# Design review: a nanobody against a bacterial YdhG-like protein

The surface covered on the target, a bacterial YdhG-like domain-containing protein, was a patch of strands and loops beside a helix, with exposed tyrosines among charged side chains.

Target: MPSDTSVDEALDRATGPRRGEVTELLELFEHVAQRPPVVWAERIVGFGQYAYAYDSGREGIAPEIAFASGSKHTLYLVEGFAERWPDLLERLGPHRTSSACLYLTRLSAVDQDVLRELLDRSLAVIRDVHGDGK

Starting nanobody: QLQLVETGGGLVKPGGSLRLSCVVSGFTISDNFMAWVRQAPGKELEWVSDIYQILLDIYYADSVKGRFTISTDNAKNTLYLQMSSLKPEDTAVYYCARIRMIDGRELTYWGQGTQVTVSS

This is the structural model for those sequences.
């Protein structure tokens, strides 16, 4: 859920060399999404919004793409992104993944063009499935 | 291989408490949408509670709000349902579930369930 935490407050959670990288991440995500940043869960900088519903009738909302920065950068992408685009991840540079998260220790250590492509593709899948969010 | 194993069910008197556990292997609960779903005898499945830790998003059905608490221990990869003020209407098999939404399609992976019986 969106929270009252400011973007600056959320970005201030970054530690070490990532403090110098958060503005670049913010600009990259805002450019890719063409949406203003909104803070979720007091720490996640999200861009765009979509609604989802399960067969039970349970409903929710989520950001279309998002990141959080602390002792690592955590990038929130479409479920299964690593299975969808293994070739991009192979060219990206140092990272770790989960089912919906991409973890970077340093933004400066990854290929920025590959990262932008990954964000573009993740966003396109979300928007295709859920339609244009606001 | 994915496994979800529920434990902690049993017989309890009305007003009592139980804590259900779901030990998960093959995936990480902190990265996944996790739910508790129950089925009373002769009834349809009823969504009880869910948690999506990535967004700090927790849901409770109206029938259990204020009585049940969903929680996790990520180090043990375990999902919990703390049930208090139990009523006979809570009698059901309780299932732990992982829910995924792939290309708009809902996919559910179930445990085998644990029986909760609330009776005098």
């Amino acid at each position: 859920m969106p929270s009252d935490t400011s973007v600056d407050e959320a970005l201030d959670r970054a530690t070490g060399p990532r403090r110098g990288e958060v503005t670049e991440l913010l600009e990259l995500f805002e450019h890719v999404a063409q949406r203003p940043p909104v803070v979720w869960a007091e720490r996640i900088v999200g861009f765009g919004q979509y609604a989802y519903a399960y067969d039970s009738g349970r409903e929710g909302i989520a950001p279309e793409i998002a990141f959080a920065s602390g002792s690592k950068h955590t990038l929130y992408l479409v479920e299964g992104f690593a299975e969808r685009w293994p070739d991009l991840l192979e060219r990206l540079g140092p990272h770790r993944t989960s089912s919906a998260c991409l973890y970077l220790t340093r933004l400066s250590a990854v290929d920025q063009d590959v990262l932008r492509e990954l964000l573009d593709r993740s966003l396109a899948v979300i928007r295709d499935v859920h339609g244009d969010g606001k | 291989q994915l496994q979800l194993v529920e434990t902690g069910g049993g017989l309890v008197k009305p007003g009592g408490s139980l804590r259900l556990s779901c030990v998960v292997s093959g995936f990480t609960i902190s990265d996944n949408f996790m739910a508790w779903v129950r089925q009373a005898p002769g009834k349809e499945l009823e969504w009880v509670s869910d948690i999506y830790q990535i967004l700090l998003d927790i849901y409770y059905a109206d029938s259990v709000k204020g009585r049940f608490t969903i929680s996790t221990d990520n180090a043990k990869n375990t999902l919990y349902l703390q049930m208090s003020s139990l009523k006979p209407e809570d009698t059901a098999v309780y299932y732990c579930a992982r829910i995924r939404m792939i290309d708009g399609r809902e996919l559910t992976y179930w445990g085998q369930g644990t029986q909760v019986t609330v009776s005098s």

Numbering runs sequentially along each chain, not by an antibody scheme. At the start, the binder's CDR1, CDR3 and framework met around target Tyr54, CDR2 engaged target Arg58, and CDR3 reached target Glu79 and Arg84. All structures and binding changes here were computed, and none was confirmed by measurement.

## 1. Glutamate 106 to serine

Swapping glutamate 106 to serine in CDR3 was predicted to make binding much weaker. The glutamate had lain against target Tyr54 and Asp55, hydrogen bonding to the Asp55 backbone despite their like charges. With serine, the binder could not be placed reliably, perhaps because the short side chain could not reach that backbone.

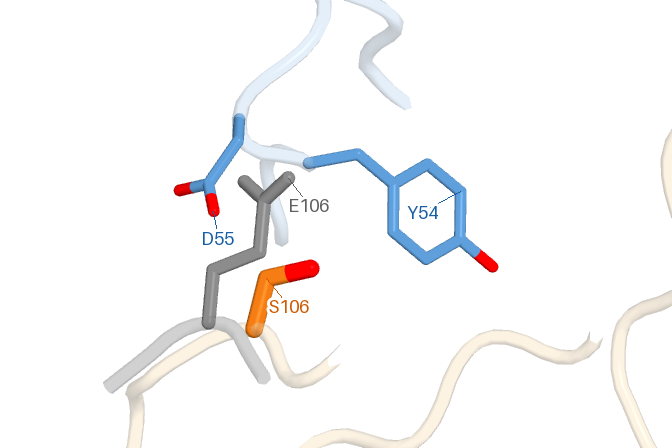
Glutamate 106 (gray) to serine (orange), with target Tyr54 and Asp55 in blue. Only one of the repeated predictions is pictured each time, with dashes for its possible hydrogen bonds; the text follows the consensus of the predictions, so the two can differ.

## 2. Phenylalanine 33 to methionine

Introduced into CDR1, phenylalanine 33 to methionine left predicted affinity about the same and was not kept. Both side chains rested on target Tyr54, suggesting that this contact did not require a ring.

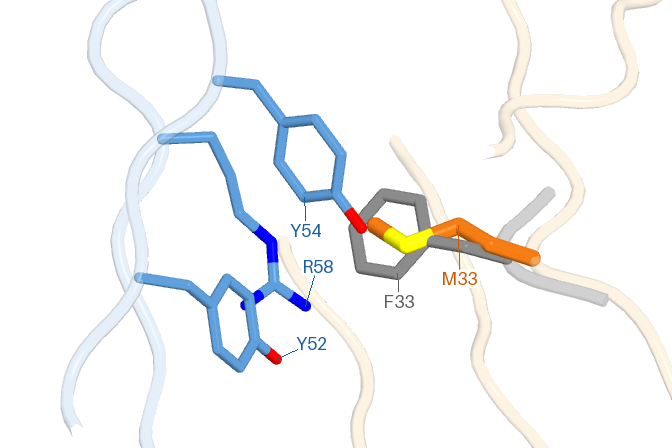
Phenylalanine 33 to methionine, with target Tyr52, Tyr54 and Arg58.

## 3. Phenylalanine 33 to lysine

The computed affinity of the phenylalanine 33 to lysine variant came out ahead, making it the running best. Lysine still lay against target Tyr54 and added hydrogen bonds to target Tyr52 and Tyr54, while CDR2 gained contacts with target Tyr76 and Arg43. These gains apparently outweighed placing a positive charge near target Arg58, which lost its salt bridge to binder Asp57.

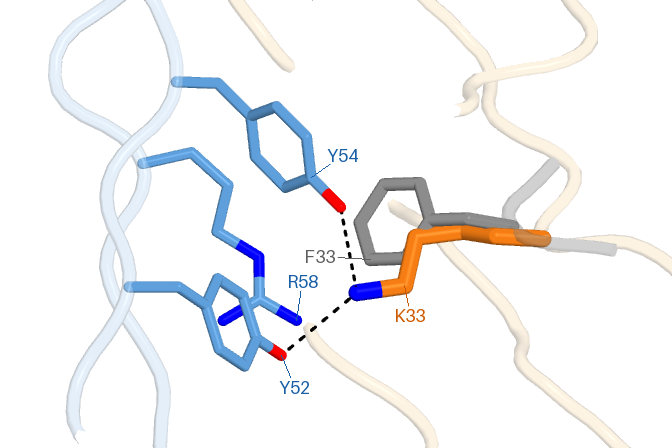
Phenylalanine 33 to lysine, with target Tyr52, Tyr54 and Arg58.

## 4. Lysine 33 to tryptophan

For lysine 33 to tryptophan, the affinity prediction was a steep decline from the running best. No dependable bound structure emerged. The lysine's hydrogen-bonding amine was gone, and the bulky indole may not have fitted beside the target tyrosines.

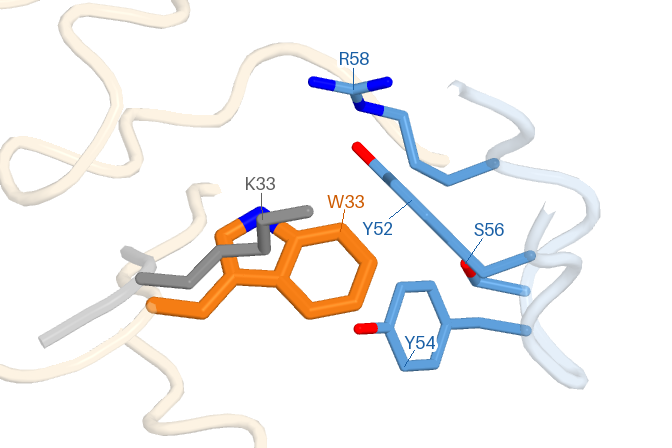
Lysine 33 to tryptophan, with target Tyr52, Tyr54, Ser56 and Arg58.

## 5. Aspartate 103 to tyrosine

The modelled outcome of aspartate 103 to tyrosine, in CDR3, was no real change in binding. A salt bridge to target Arg84 gave way to a hydrogen bond with it and packing against target Arg84 and Val125. The trade seemed even, and aspartate stayed.

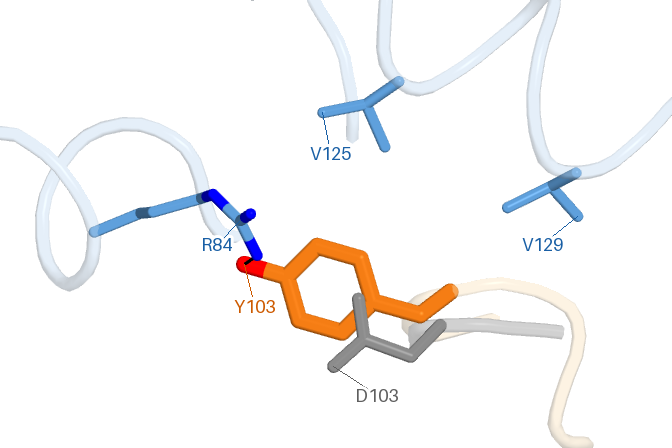
Aspartate 103 to tyrosine, with target Arg84, Val125 and Val129.

## 6. Aspartate 31 to glutamate

The predicted consequence of aspartate 31 to glutamate was strengthened binding, and the swap was carried forward. This CDR1 residue stayed against target Ser98 but lost a backbone hydrogen bond to target Ser99. The benefit may have been indirect: binder Arg100 gained a salt bridge to target Glu83 and its own hydrogen bond to Ser99.

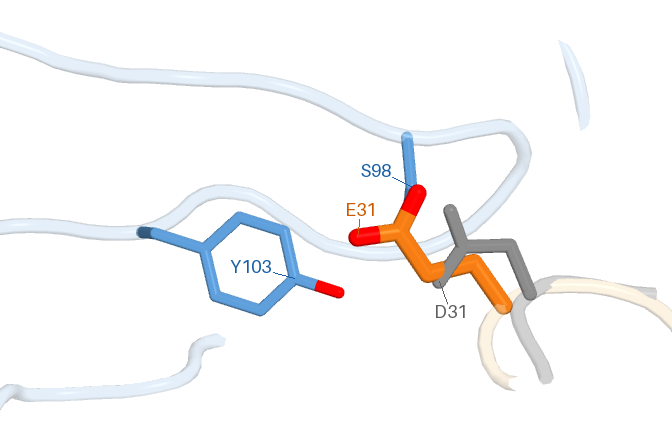
Aspartate 31 to glutamate, with target Ser98 and Tyr103.

## 7. Isoleucine 102 to histidine

Changing isoleucine 102 to histidine in CDR3 was expected to make binding far weaker. Isoleucine had sat against target Glu79, whereas histidine only grazed it and target Arg84. Binder Arg100 lost both new contacts, and binder Met101 lost its backbone hydrogen bond to Glu79, so the branched hydrophobic side chain probably braced the loop.

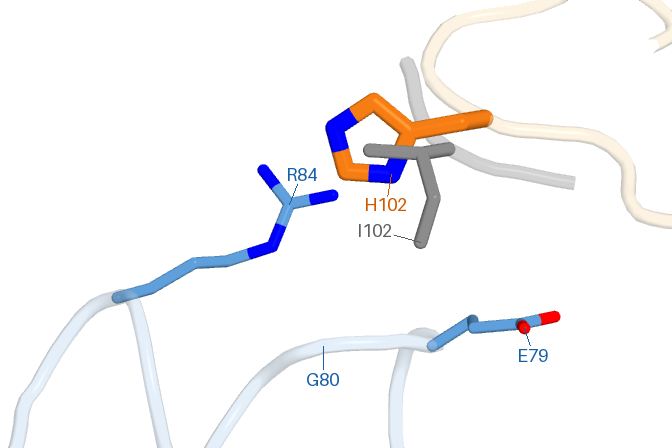
Isoleucine 102 to histidine, with target Glu79, Gly80 and Arg84.

## 8. Aspartate 57 to glycine

Introduced into CDR2, aspartate 57 to glycine roughly conserved computed affinity and was not adopted. The aspartate had only brushed target Tyr52 and Arg58, so glycine's lack of lasting contact seemed to cost little. Binder Lys33 exchanged its tyrosine hydrogen bonds for packing against target Tyr52 and a salt bridge to target Glu79.

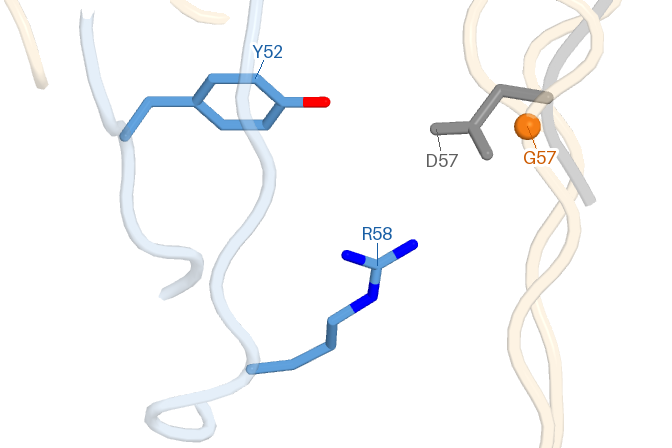
Aspartate 57 to glycine, with target Tyr52 and Arg58.

## 9. Glutamate 31 to tyrosine

The predicted affinity of the glutamate 31 to tyrosine variant came out far behind the running best. Like the original aspartate, tyrosine touched target Ser98 and bonded through its backbone to target Ser99. Binder Arg100 lost contacts with target Glu79, Glu83 and Ser99, again suggesting that position 31 acted through CDR3.

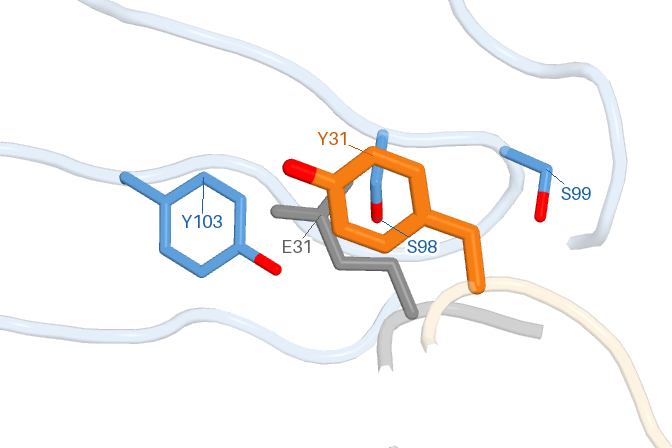
Glutamate 31 to tyrosine, with target Ser98, Ser99 and Tyr103.

## 10. Tyrosine 59 to aspartate

For tyrosine 59 to aspartate, in CDR2, modelled affinity showed a large decline. Aspartate kept the contact with target Arg58 and even added a salt bridge. However, target Tyr54 lost its hydrogen bond from binder Lys33 and its packing with binder Trp47, and binder Arg100 parted from target Glu83. The ring may have supported its neighbours in a way that an ion pair could not.

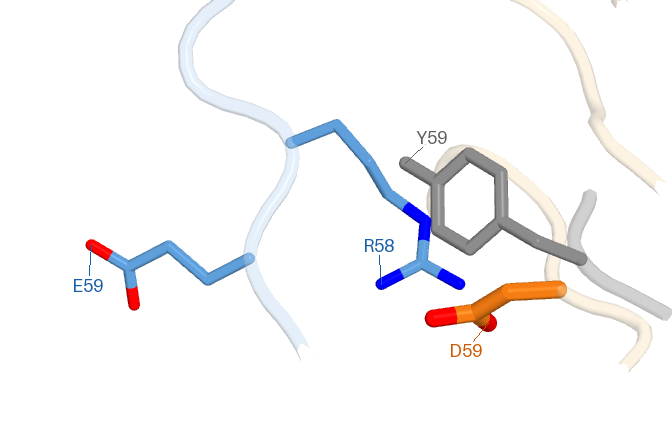
Tyrosine 59 to aspartate, with target Arg58 and Glu59.

## 11. Asparagine 32 to threonine

The computed outcome of asparagine 32 to threonine, in CDR1, was a loss of binding. Neither residue did more than skim the target. Binder Ile54 and Leu55 traded contacts with target Tyr76 for others with target Arg43 and Ala62, but these mixed changes did not clearly explain the loss.

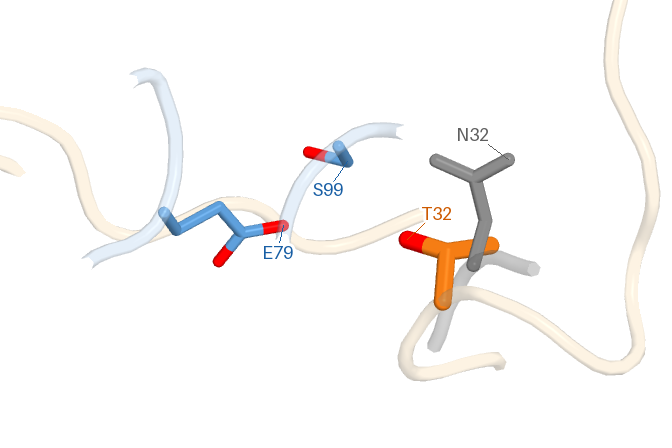
Asparagine 32 to threonine, with target Glu79 and Ser99.

## 12. Aspartate 103 to methionine

The expected consequence of aspartate 103 to methionine was weakened binding. Methionine lay against target Arg84 and Val125, as tyrosine had, but offered no hydrogen bond in place of the salt bridge. Binder Arg100 also lost its bridge to target Glu83. Packing alone appeared insufficient.

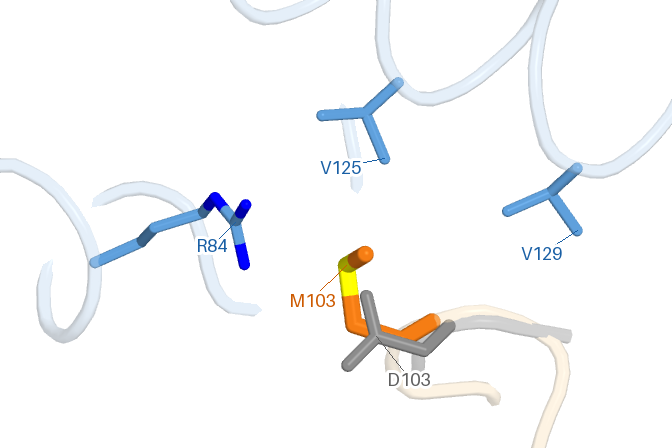
Aspartate 103 to methionine, with target Arg84, Val125 and Val129.

## 13. Aspartate 103 to glutamine

Swapping aspartate 103 to glutamine was predicted to make binding weaker. Although polar, glutamine merely leaned on target Arg84, and the bridge from binder Arg100 to target Glu83 disappeared again. The position seemed to need an actual polar bond to Arg84.

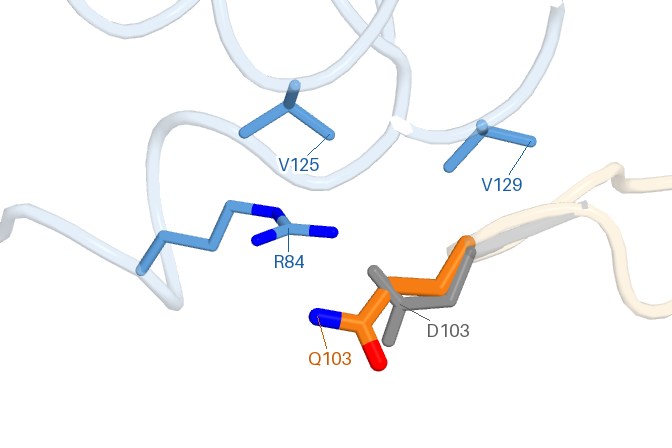
Aspartate 103 to glutamine, with target Arg84, Val125 and Val129.

## 14. Glutamate 106 to glutamine

Introduced into the binder, glutamate 106 to glutamine gave greatly improved predicted affinity and a new running best. Glutamine gave up contact with target Tyr54 but kept the hydrogen bond to the target Asp55 backbone, now without charge repulsion, the likely source of the gain. Binder Glu31 also engaged target Tyr103, while binder Lys33 traded its tyrosine hydrogen bonds for packing against target Tyr52 and no longer sat close to target Arg58.

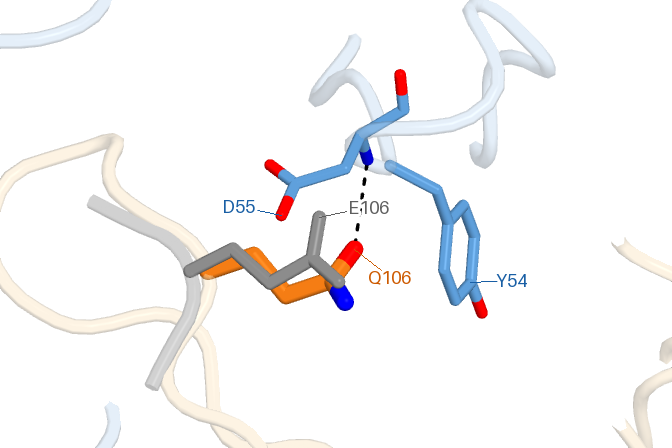
Glutamate 106 to glutamine, with target Tyr54 and Asp55.

## 15. Isoleucine 58 to tryptophan

The modelled affinity of the isoleucine 58 to tryptophan variant came out about even with the running best. Either side chain at this CDR2 position made only glancing contact with target Arg58, so the extra bulk apparently found no partner. Isoleucine stayed.

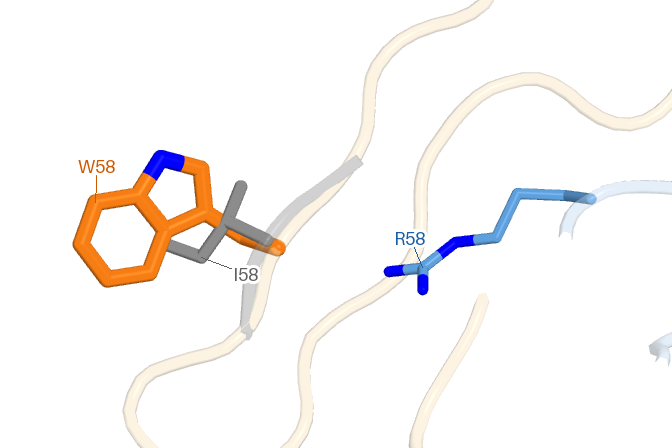
Isoleucine 58 to tryptophan, with target Arg58.

## 16. Lysine 33 to phenylalanine

For lysine 33 to phenylalanine, a return to the starting residue, computed affinity fell sharply. By now lysine lay against target Tyr52 and Tyr54 and formed a salt bridge with target Glu79. Phenylalanine retained only the Tyr54 contact, supporting the idea that lysine's charged tip mattered.

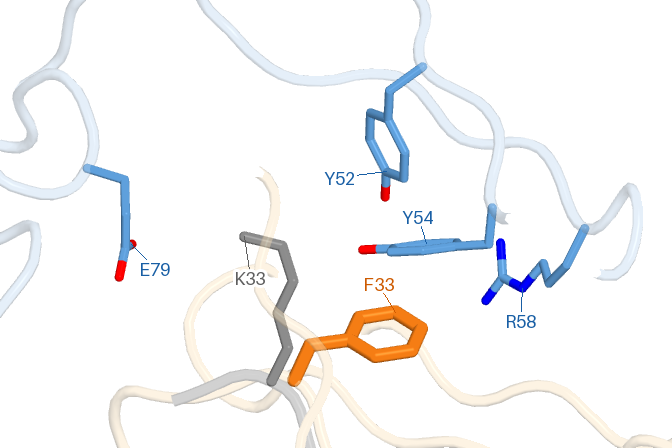
Lysine 33 to phenylalanine, with target Tyr52, Tyr54, Arg58 and Glu79.

## 17. Tyrosine 52 to serine

The predicted outcome of tyrosine 52 to serine, in the binder's CDR2, was a loss of binding. The ring had scarcely met target Tyr52 and Ala100, and serine made no persistent contact. Yet binder Lys33 lost its packing against target Tyr52 and Tyr54 and drifted near target Arg58, suggesting that the ring had held it in place.

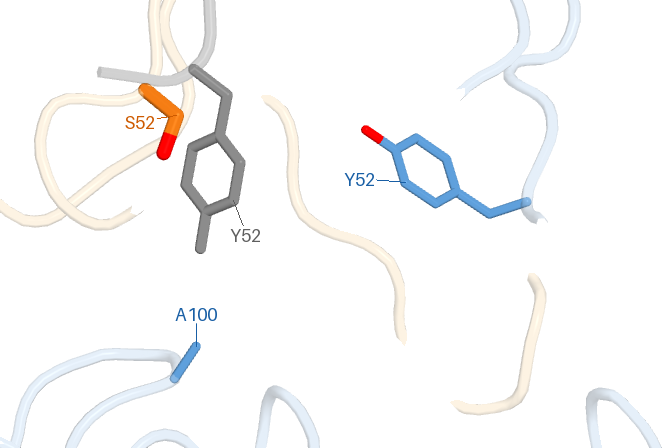
Binder tyrosine 52 to serine, with target Tyr52 and Ala100.

## The resulting design

The overall best carried phenylalanine 33 to lysine, aspartate 31 to glutamate and glutamate 106 to glutamine. It was predicted to bind far better than the start, with a confidently modelled interface.

Final nanobody: QLQLVETGGGLVKPGGSLRLSCVVSGFTISENKMAWVRQAPGKELEWVSDIYQILLDIYYADSVKGRFTISTDNAKNTLYLQMSSLKPEDTAVYYCARIRMIDGRQLTYWGQGTQVTVSS

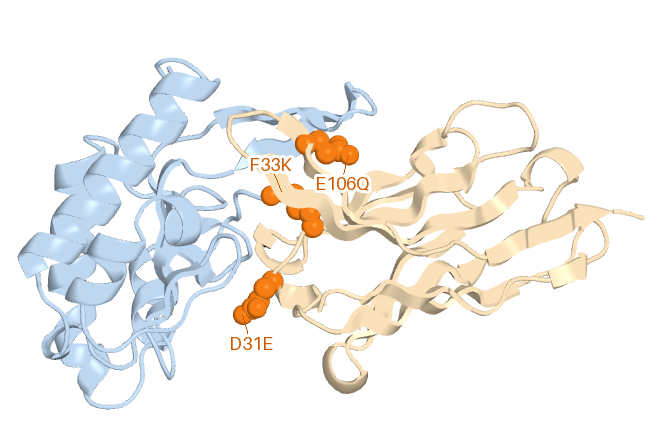
The final complex, with the target pale blue, the binder pale orange and side chains that differ from the start as orange spheres.

## What this target wants from a binder

The predictions favored enclosing target Tyr52 and Tyr54 while matching the surrounding charges. Binder position 33 did best with lysine, which could lie along those rings and reach target Glu79. Position 106 favored a long, neutral hydrogen-bonding side chain beside target Asp55. Position 103 favored a polar bond to target Arg84, from aspartate or tyrosine. Binder Glu31 and Ile102 appeared to support Arg100, whose bridge to target Glu83 vanished in several poorer variants. The binder's tyrosines at 52 and 59 seemed to hold their neighbours in position, whereas 57 and 58 each tolerated the one swap tried.

The predictions argued against aromatic residues at 33, tyrosine at 31, threonine at 32, histidine at 102, packing alone at 103, and a short or acidic residue at 106. They also disfavored shrinking either supporting tyrosine, even when the swap added a salt bridge.